Student: The target is a type II toxin-antitoxin system MqsR family toxin from Bacillales: MQMTTAEFLRQAKNLISNRRTYFCKRTDYDTVQALFDLGIEDRATAWREIMQLKPSDQYKPPEPDRNGSDNLVWFFKKTINGESAYIKLTIDQNLCMCISFHPEGYTTN

The starting nanobody, numbered sequentially along its chain, is: QLQLVESGGGLVQAGGSMRLSCAASRNTSNEIMGWHRQAPGKQRELVAKIKGDETDYADSVKGRFTISRDNTKNTVYLQMNSLKVEDTAVYYCAAASEAEFKLYWGQGTQVTVSS

Predicted complex (target, then binder):
Amino acid sequence: MQMTTAEFLRQAKNLISNRRTYFCKRTDYDTVQALFDLGIEDRATAWREIMQLKPSDQYKPPEPDRNGSDNLVWFFKKTINGESAYIKLTIDQNLCMCISFHPEGYTTN
Amino acid sequence: QLQLVESGGGLVQAGGSMRLSCAASRNTSNEIMGWHRQAPGKQRELVAKIKGDETDYADSVKGRFTISRDNTKNTVYLQMNSLKVEDTAVYYCAAASEAEFKLYWGQGTQVTVSS
Repeated sequence: MQMTTAEFLRQAKNLISNRRTYFCKRTDYDTVQALFDLGIEDRATAWREIMQLKPSDQYKPPEPDRNGSDNLVWFFKKTINGESAYIKLTIDQNLCMCISFHPEGYTTN
Repeated sequence: QLQLVESGGGLVQAGGSMRLSCAASRNTSNEIMGWHRQAPGKQRELVAKIKGDETDYADSVKGRFTISRDNTKNTVYLQMNSLKVEDTAVYYCAAASEAEFKLYWGQGTQVTVSS
């Protein structure tokens, strides 16, 4: 039986509150430009947006991580400063990882 | 570490033009710079950005607004033509620091377009 979105978000937010986080700088899109486009000042601000995610922000079921780990990747969309933002999260070795944080419509991978 | 100072705002009639300037306190020639705006009761939105020679615009301003940069003065400009009442907003200059992985903002300048 798969963990619910609400259970995942509770675990993720607990890790964020304890500063057990990693914000990925991607090679398939310009991560700083994505923050610029969304008007997000820094990683701390991005994490504050993630803390506001609700289960209803999930837009598709979680999927296995492509990198061969046993972790699931969770997919969310949230309106930030009038722009729809695509957010991918996973929990790995007791860290909440933000794998993607960018406006919809970016070309990735 | 980086300060941005906007200038050039004010009152203008619909159909008119206005040019905003943003002076940076250091060399930003290799960094993304641009403008966001915030209208009353609305969230801040991207208007225009420039990185190197590449420019990009919000759909609502394409064809009317032009962003440019003078790297000798560390200054970015927003030329706004064919202004509409819905362009009324506080305009904020922004720059992205790659080294610090963060954005810097100016104080904002009011643009008011009257009919």

Tutor: All the structures and binding effects we discuss are predicted by computation, and none is measured.

Student: The first mutant has G34L and L103I. The binder's Gly34, in CDR1, grazes the target's Phe36. Its Leu103, in CDR3, lies against the target's Leu35, Phe36, Gly39 and Glu41, with a backbone hydrogen bond to Glu41. What happens?

Tutor: The pair is predicted to diminish binding greatly, and no reliable complex emerges. Leucine at 34 may crowd the target's Phe36, but this mutant cannot separate the edits.

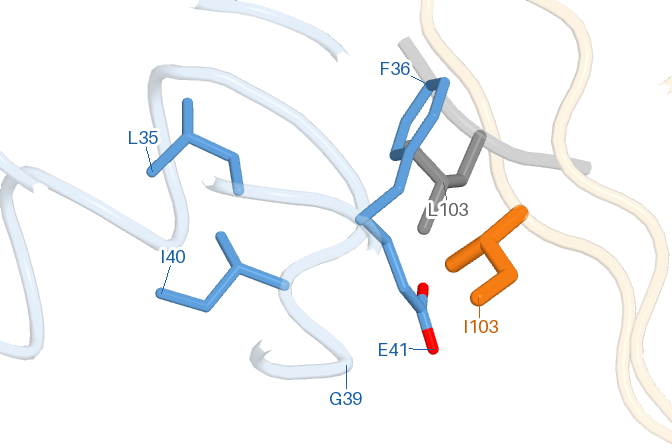
L103I beside the target's Leu35, Phe36 and Glu41, with the old side chain gray, the new one orange and target residues blue. In every panel, a dashed line is a polar contact in that particular model; the description keeps to bonds found in a majority of the models.

Student: What about K49E with A94I? The binder's Lys49, in CDR2, touches the target's Phe36 and forms a salt bridge with its Asp37. The binder's Ala94, in CDR3, also meets Phe36.

Tutor: These edits are predicted to diminish binding sharply, leaving the binder's placement uncertain. Glutamate could repel Asp37, and isoleucine could be too bulky beside Phe36.

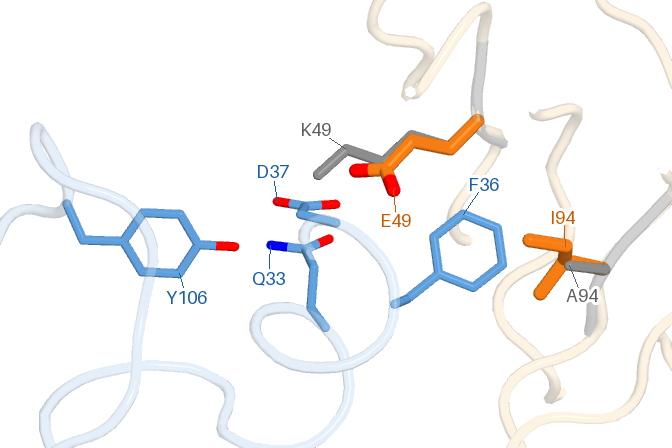
K49E and A94I, overlaid on the earlier pose, near the target's Gln33, Phe36 and Asp37.

Student: And A94L with L103R? Both original residues touch the target's Phe36, and the binder's Leu103 also reaches its Leu35, Gly39 and Glu41.

Tutor: Predicted binding is again greatly diminished, with no dependable pose. Extra bulk at 94 or a charge against that largely nonpolar patch might be responsible.

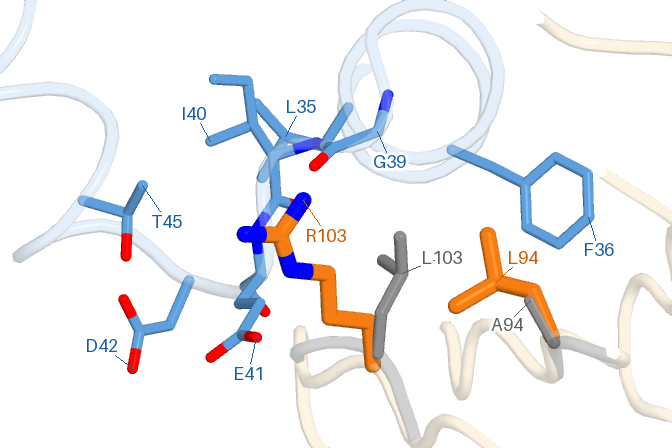
A94L and L103R, overlaid on the earlier pose, near the target's Leu35, Phe36 and Glu41.

Student: Suppose L103K changes that same leucine, while K51N replaces the CDR2 lysine that pairs with the target's Asp30?

Tutor: That is predicted to diminish binding severely. No convincing complex forms, so I can only infer a cost from removing the salt bridge, charging a hydrophobic contact, or both.

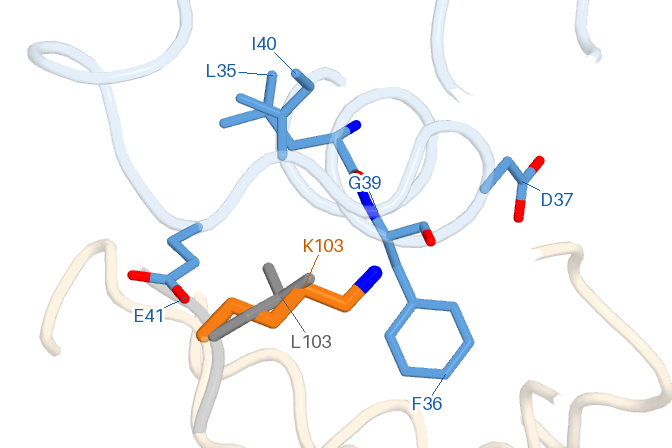
L103K, overlaid on the earlier pose, near the target's Leu35, Phe36, Asp37 and Glu41.

Student: The binder's Ile32, in CDR1, rests on Gln33 and Phe36 in a target helix. How does I32Y fare?

Tutor: It is predicted to diminish binding. Tyrosine keeps both contacts and adds a hydrogen bond to Gln33, so the contacts do not explain the loss. Its ring may fit less comfortably.

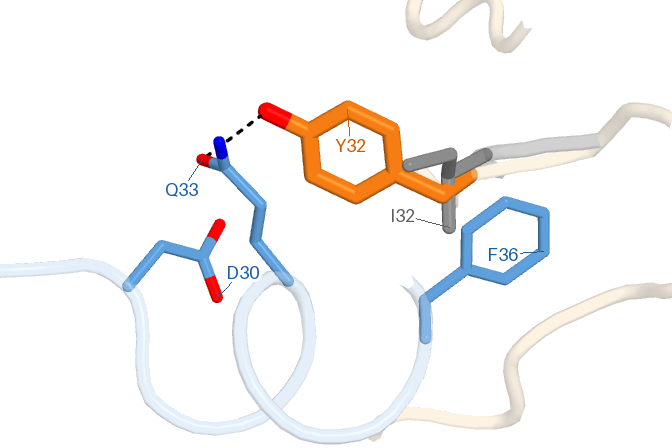
I32Y beside the target's Asp30, Gln33 and Phe36.

Student: What does A94Y do alone, replacing the alanine against the target's Phe36?

Tutor: It is predicted to diminish binding greatly, with no trustworthy pose. Every mutant that enlarges this alanine shares that result, suggesting little room beside Phe36.

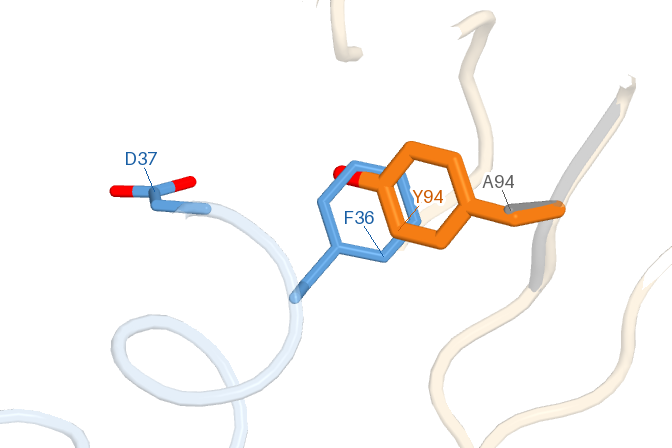
A94Y, overlaid on the earlier pose, near the target's Phe36 and Asp37.

Student: F101A removes a CDR3 ring that contacts the target's Phe23, Thr31, Val32, Leu35 and Arg43. What follows?

Tutor: The edit is predicted to boost binding, and this becomes the best design so far. Alanine only brushes the target's Val32 and Arg43. Elsewhere, the binder's Arg44 gains a salt bridge to the target's Glu41, and the binder's Glu98 and Leu103 meet the target's Asp30 and Val32, respectively. Some packing on the target's Phe36 and Asp37 is lost. The gain may come from the binder settling differently.

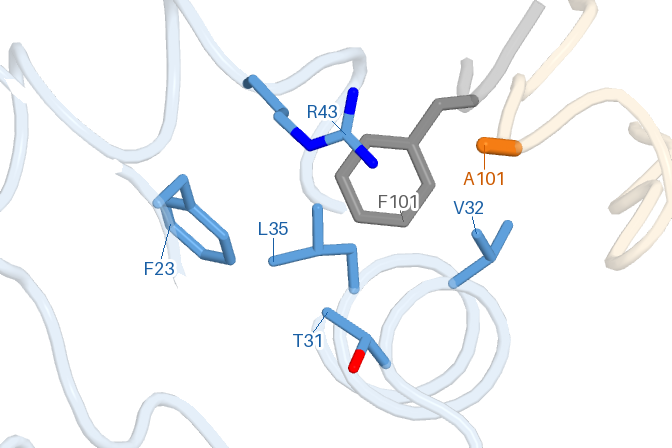
F101A beside the target's Phe23, Thr31, Val32, Leu35 and Arg43.

Student: Keeping F101A, what about I32L and E98S? The binder's Ile32 touches the target's Gln33 and Phe36, while its Glu98, in CDR3, sits against the target's Asp30, another negative residue.

Tutor: Together they are predicted to boost binding, and both carry forward. Leucine keeps isoleucine's partners, and serine hydrogen bonds to Asp30. Trading repulsion for a hydrogen bond is a plausible reason, though neither edit can take the credit alone.

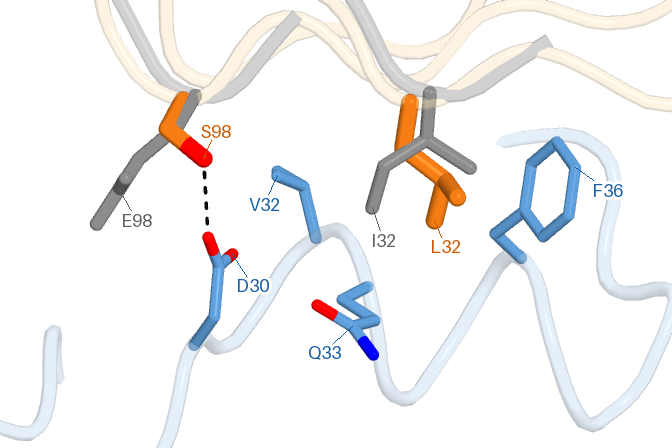
I32L and E98S beside the target's Asp30, Val32, Gln33 and Phe36.

Student: In this design, the binder's Leu103 touches the target's Leu35, Phe36 and Glu41. What does L103I do by itself?

Tutor: Predicted binding is essentially unchanged, so leucine stays. Isoleucine contacts the target's Val32, Leu35 and Phe36, and seems to provide similar hydrophobic cover. That casts suspicion on G34L in the first mutant, although the background differs.

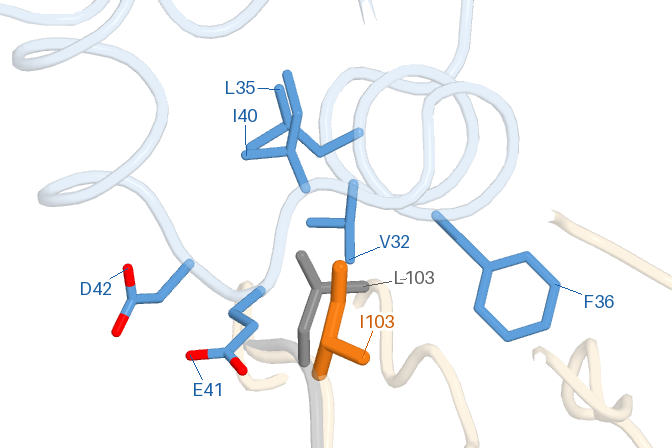
L103I beside the target's Val32, Leu35, Phe36 and Glu41.

Student: How about M33L with A96Y? The binder's Met33, in CDR1, hardly reaches the target's Phe36. Its Ala96, in CDR3, nestles against the target's Val32 and Phe36.

Tutor: This mutant is predicted to diminish binding strongly. Leucine at 33 remains peripheral. Tyrosine lies against the target's Asp30, Val32 and Gln33 and hydrogen bonds to Asp30, while the binder's Ser98 loses its own bond there. Framework contacts shift too, with the binder's Gln43 releasing the target's Gly82. The large ring may displace its neighbors, but its effect is not isolated.

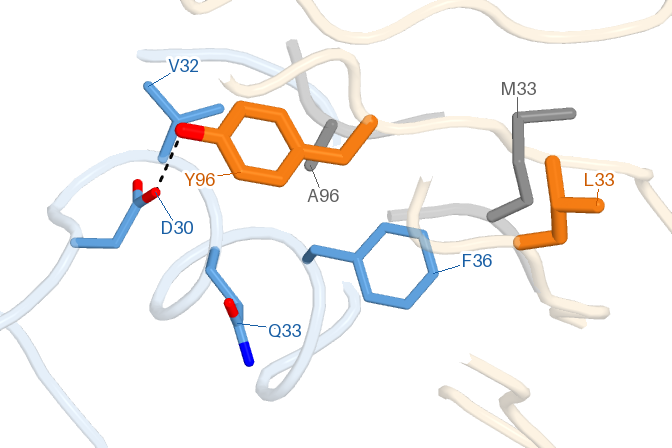
M33L and A96Y beside the target's Asp30, Val32, Gln33 and Phe36.

Student: And L32N with K49Y? The binder's Leu32 contacts the target's Gln33 and Phe36, and its Lys49 touches Phe36 and pairs with the target's Asp37.

Tutor: Binding is predicted to be greatly diminished, and the pose becomes unreliable. Asparagine offers less hydrophobic surface and tyrosine cannot make the salt bridge, so either could matter.

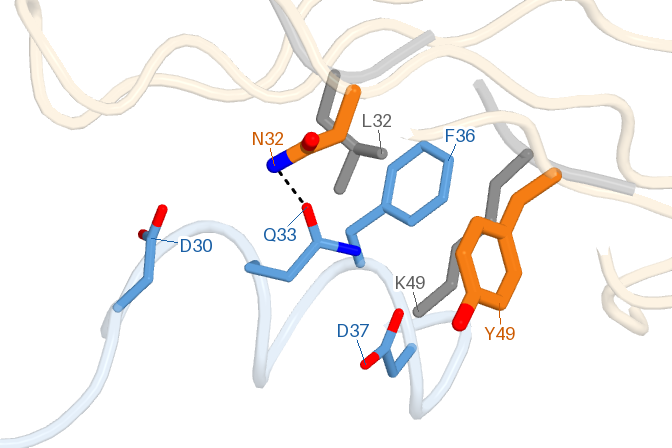
L32N and K49Y near the target's Gln33, Phe36 and Asp37.

Student: A101F restores the ring where the binder's alanine just skims the target's Val32 and Arg43. What is the result?

Tutor: It is predicted to boost binding, giving a new best design so far. The ring contacts the target's Lys25, Thr31, Val32 and Arg43, and the binder's Ser98 gains a backbone hydrogen bond to Lys25. Removing this ring is favored before I32L and E98S, and restoring it is favored afterward, so those edits may let it sit in a better place.

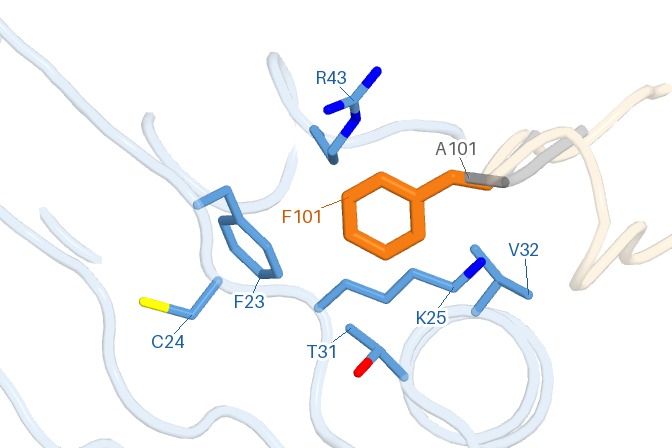
A101F beside the target's Lys25, Thr31, Val32 and Arg43.

Student: With the binder's Phe101 retained, what about M33F, where methionine makes only glancing contact with the target's Phe36?

Tutor: It is predicted to leave binding about the same, and methionine stays. Phenylalanine scarcely reaches Phe36 either, so this side chain probably contributes little to the interface.

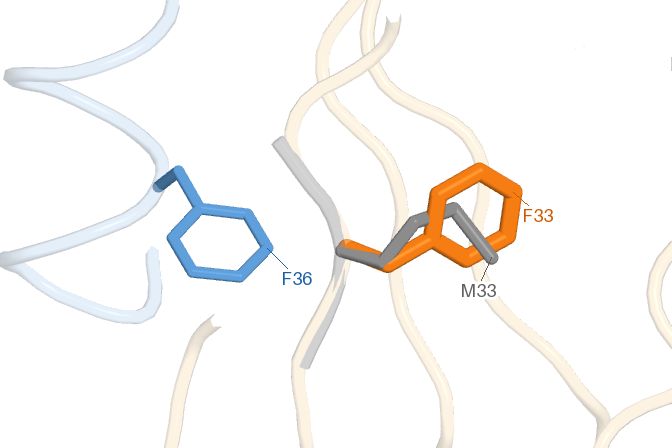
M33F near the target's Phe36.

Student: G34T adds a side chain where the binder's glycine grazes that same ring. How does it do?

Tutor: This edit alone is predicted to diminish binding drastically, with no credible pose. As with the mutant containing G34L, there may be no room for a side chain, or the backbone may need glycine's flexibility.

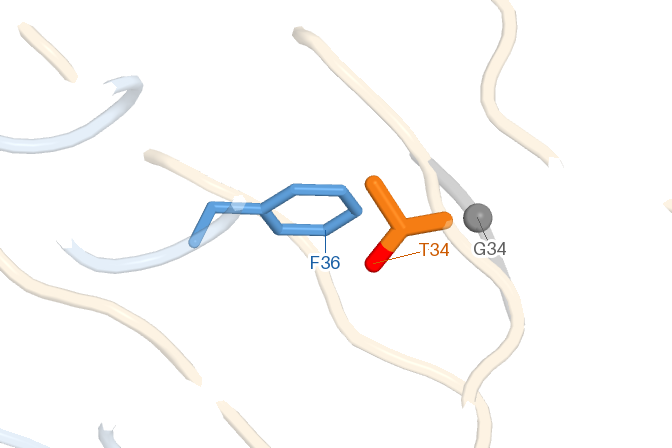
G34T, overlaid on the earlier pose, near the target's Phe36.

Student: What if F101T replaces the ring lying on the target's Lys25, Thr31, Val32 and Arg43?

Tutor: Threonine is predicted to diminish binding. It hydrogen bonds to Lys25 but keeps only the packing against Val32. The binder also loses Ser98's backbone bond to Lys25 and Lys51's salt bridge to the target's Asp30. In this background, broad coverage seems worth more than a small polar contact.

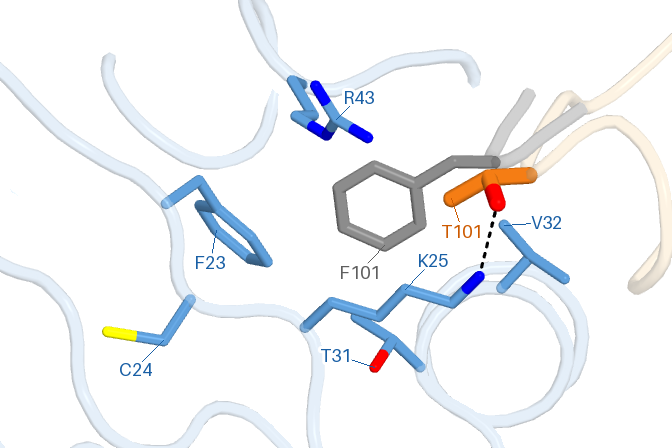
F101T beside the target's Lys25, Thr31, Val32 and Arg43.

Student: What does L32Y do to the leucine's site against the target's Gln33 and Phe36?

Tutor: It is predicted to diminish binding greatly. Tyrosine retains both partners and hydrogen bonds to Gln33, but the binder's Arg44 loses its salt bridge to the target's Glu41, and its Ala96 leaves the target's Val32. Despite some new packing elsewhere, accommodating the ring may shift the binder unfavorably.

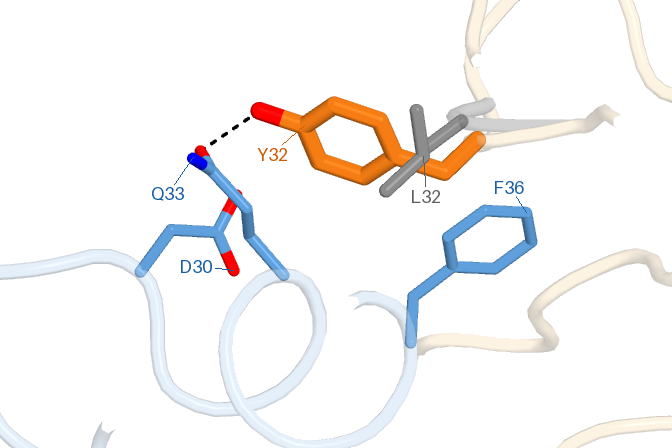
L32Y beside the target's Asp30, Gln33 and Phe36.

Student: And L32W, starting from those same leucine contacts?

Tutor: Predicted binding is diminished. Tryptophan touches and hydrogen bonds to the target's Gln33 but loses Phe36, and the binder's Lys51 no longer pairs with the target's Asp30. Again, a large ring appears to fit poorly.

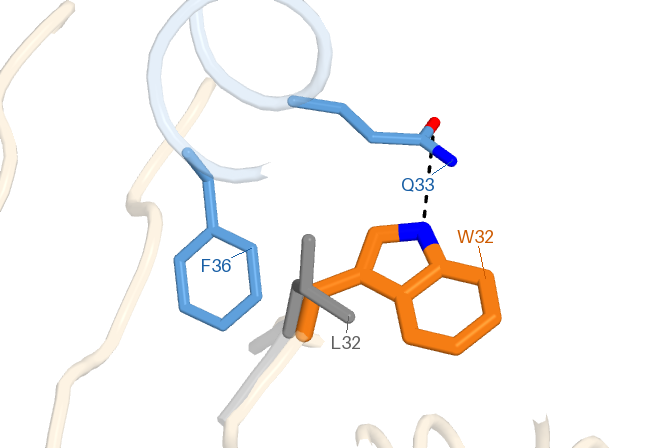
L32W beside the target's Gln33 and Phe36.

Student: L32K puts a positive charge where leucine meets the target's Gln33 and Phe36. What happens?

Tutor: The edit is predicted to diminish binding. Lysine keeps both contacts and forms a salt bridge with the target's Asp37, but the binder's Lys51 loses its bridge to the target's Asp30, and some packing elsewhere disappears. The new charge pair apparently does not repay those losses.

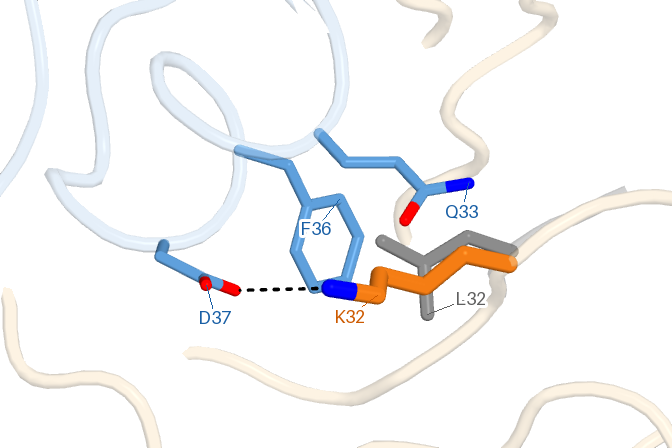
L32K beside the target's Gln33, Phe36 and Asp37.

Student: Which design is best overall?

Tutor: The one carrying I32L and E98S, with the binder's Phe101 restored. Relative to the start, the pair is predicted to boost binding greatly, and the interface is modelled with confidence. Its sequence is: QLQLVESGGGLVQAGGSMRLSCAASRNTSNELMGWHRQAPGKQRELVAKIKGDETDYADSVKGRFTISRDNTKNTVYLQMNSLKVEDTAVYYCAAASSAEFKLYWGQGTQVTVSS

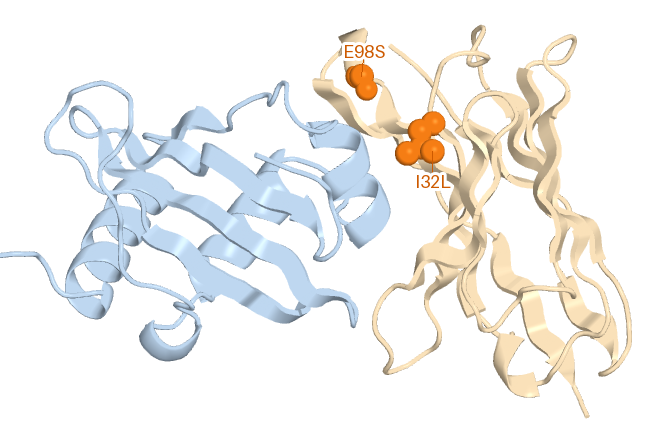
The whole final complex, with the target pale blue, the binder pale orange and side chains that differ from the start as orange spheres.

Student: So what does this target want from a binder?

Tutor: The predictions favor a snug enclosure for the target's Phe36, built from the binder's Leu32, His36, Leu46, Lys49, Ala94, Ala96 and Leu103. On the binder, they favor glycine at 34, alanine at 94 and probably 96, leucine at 32, and leucine or isoleucine at 103. Alongside Leu32 and Ser98, phenylalanine is preferred at 101.

Around that core, they favor complementing the target's acidic residues: the binder's Lys49 meets Asp37, its Lys51 and Ser98 meet Asp30, and its Arg44 and Trp105 meet Glu41, although no single edit isolates those pairings.

They argue against bulk at the binder's small positions, aromatics or lysine at 32 and, less certainly, a positive charge at 103 or an acid facing the target's aspartates. A new hydrogen bond or salt bridge is no guarantee of better predicted binding if the surrounding fit suffers.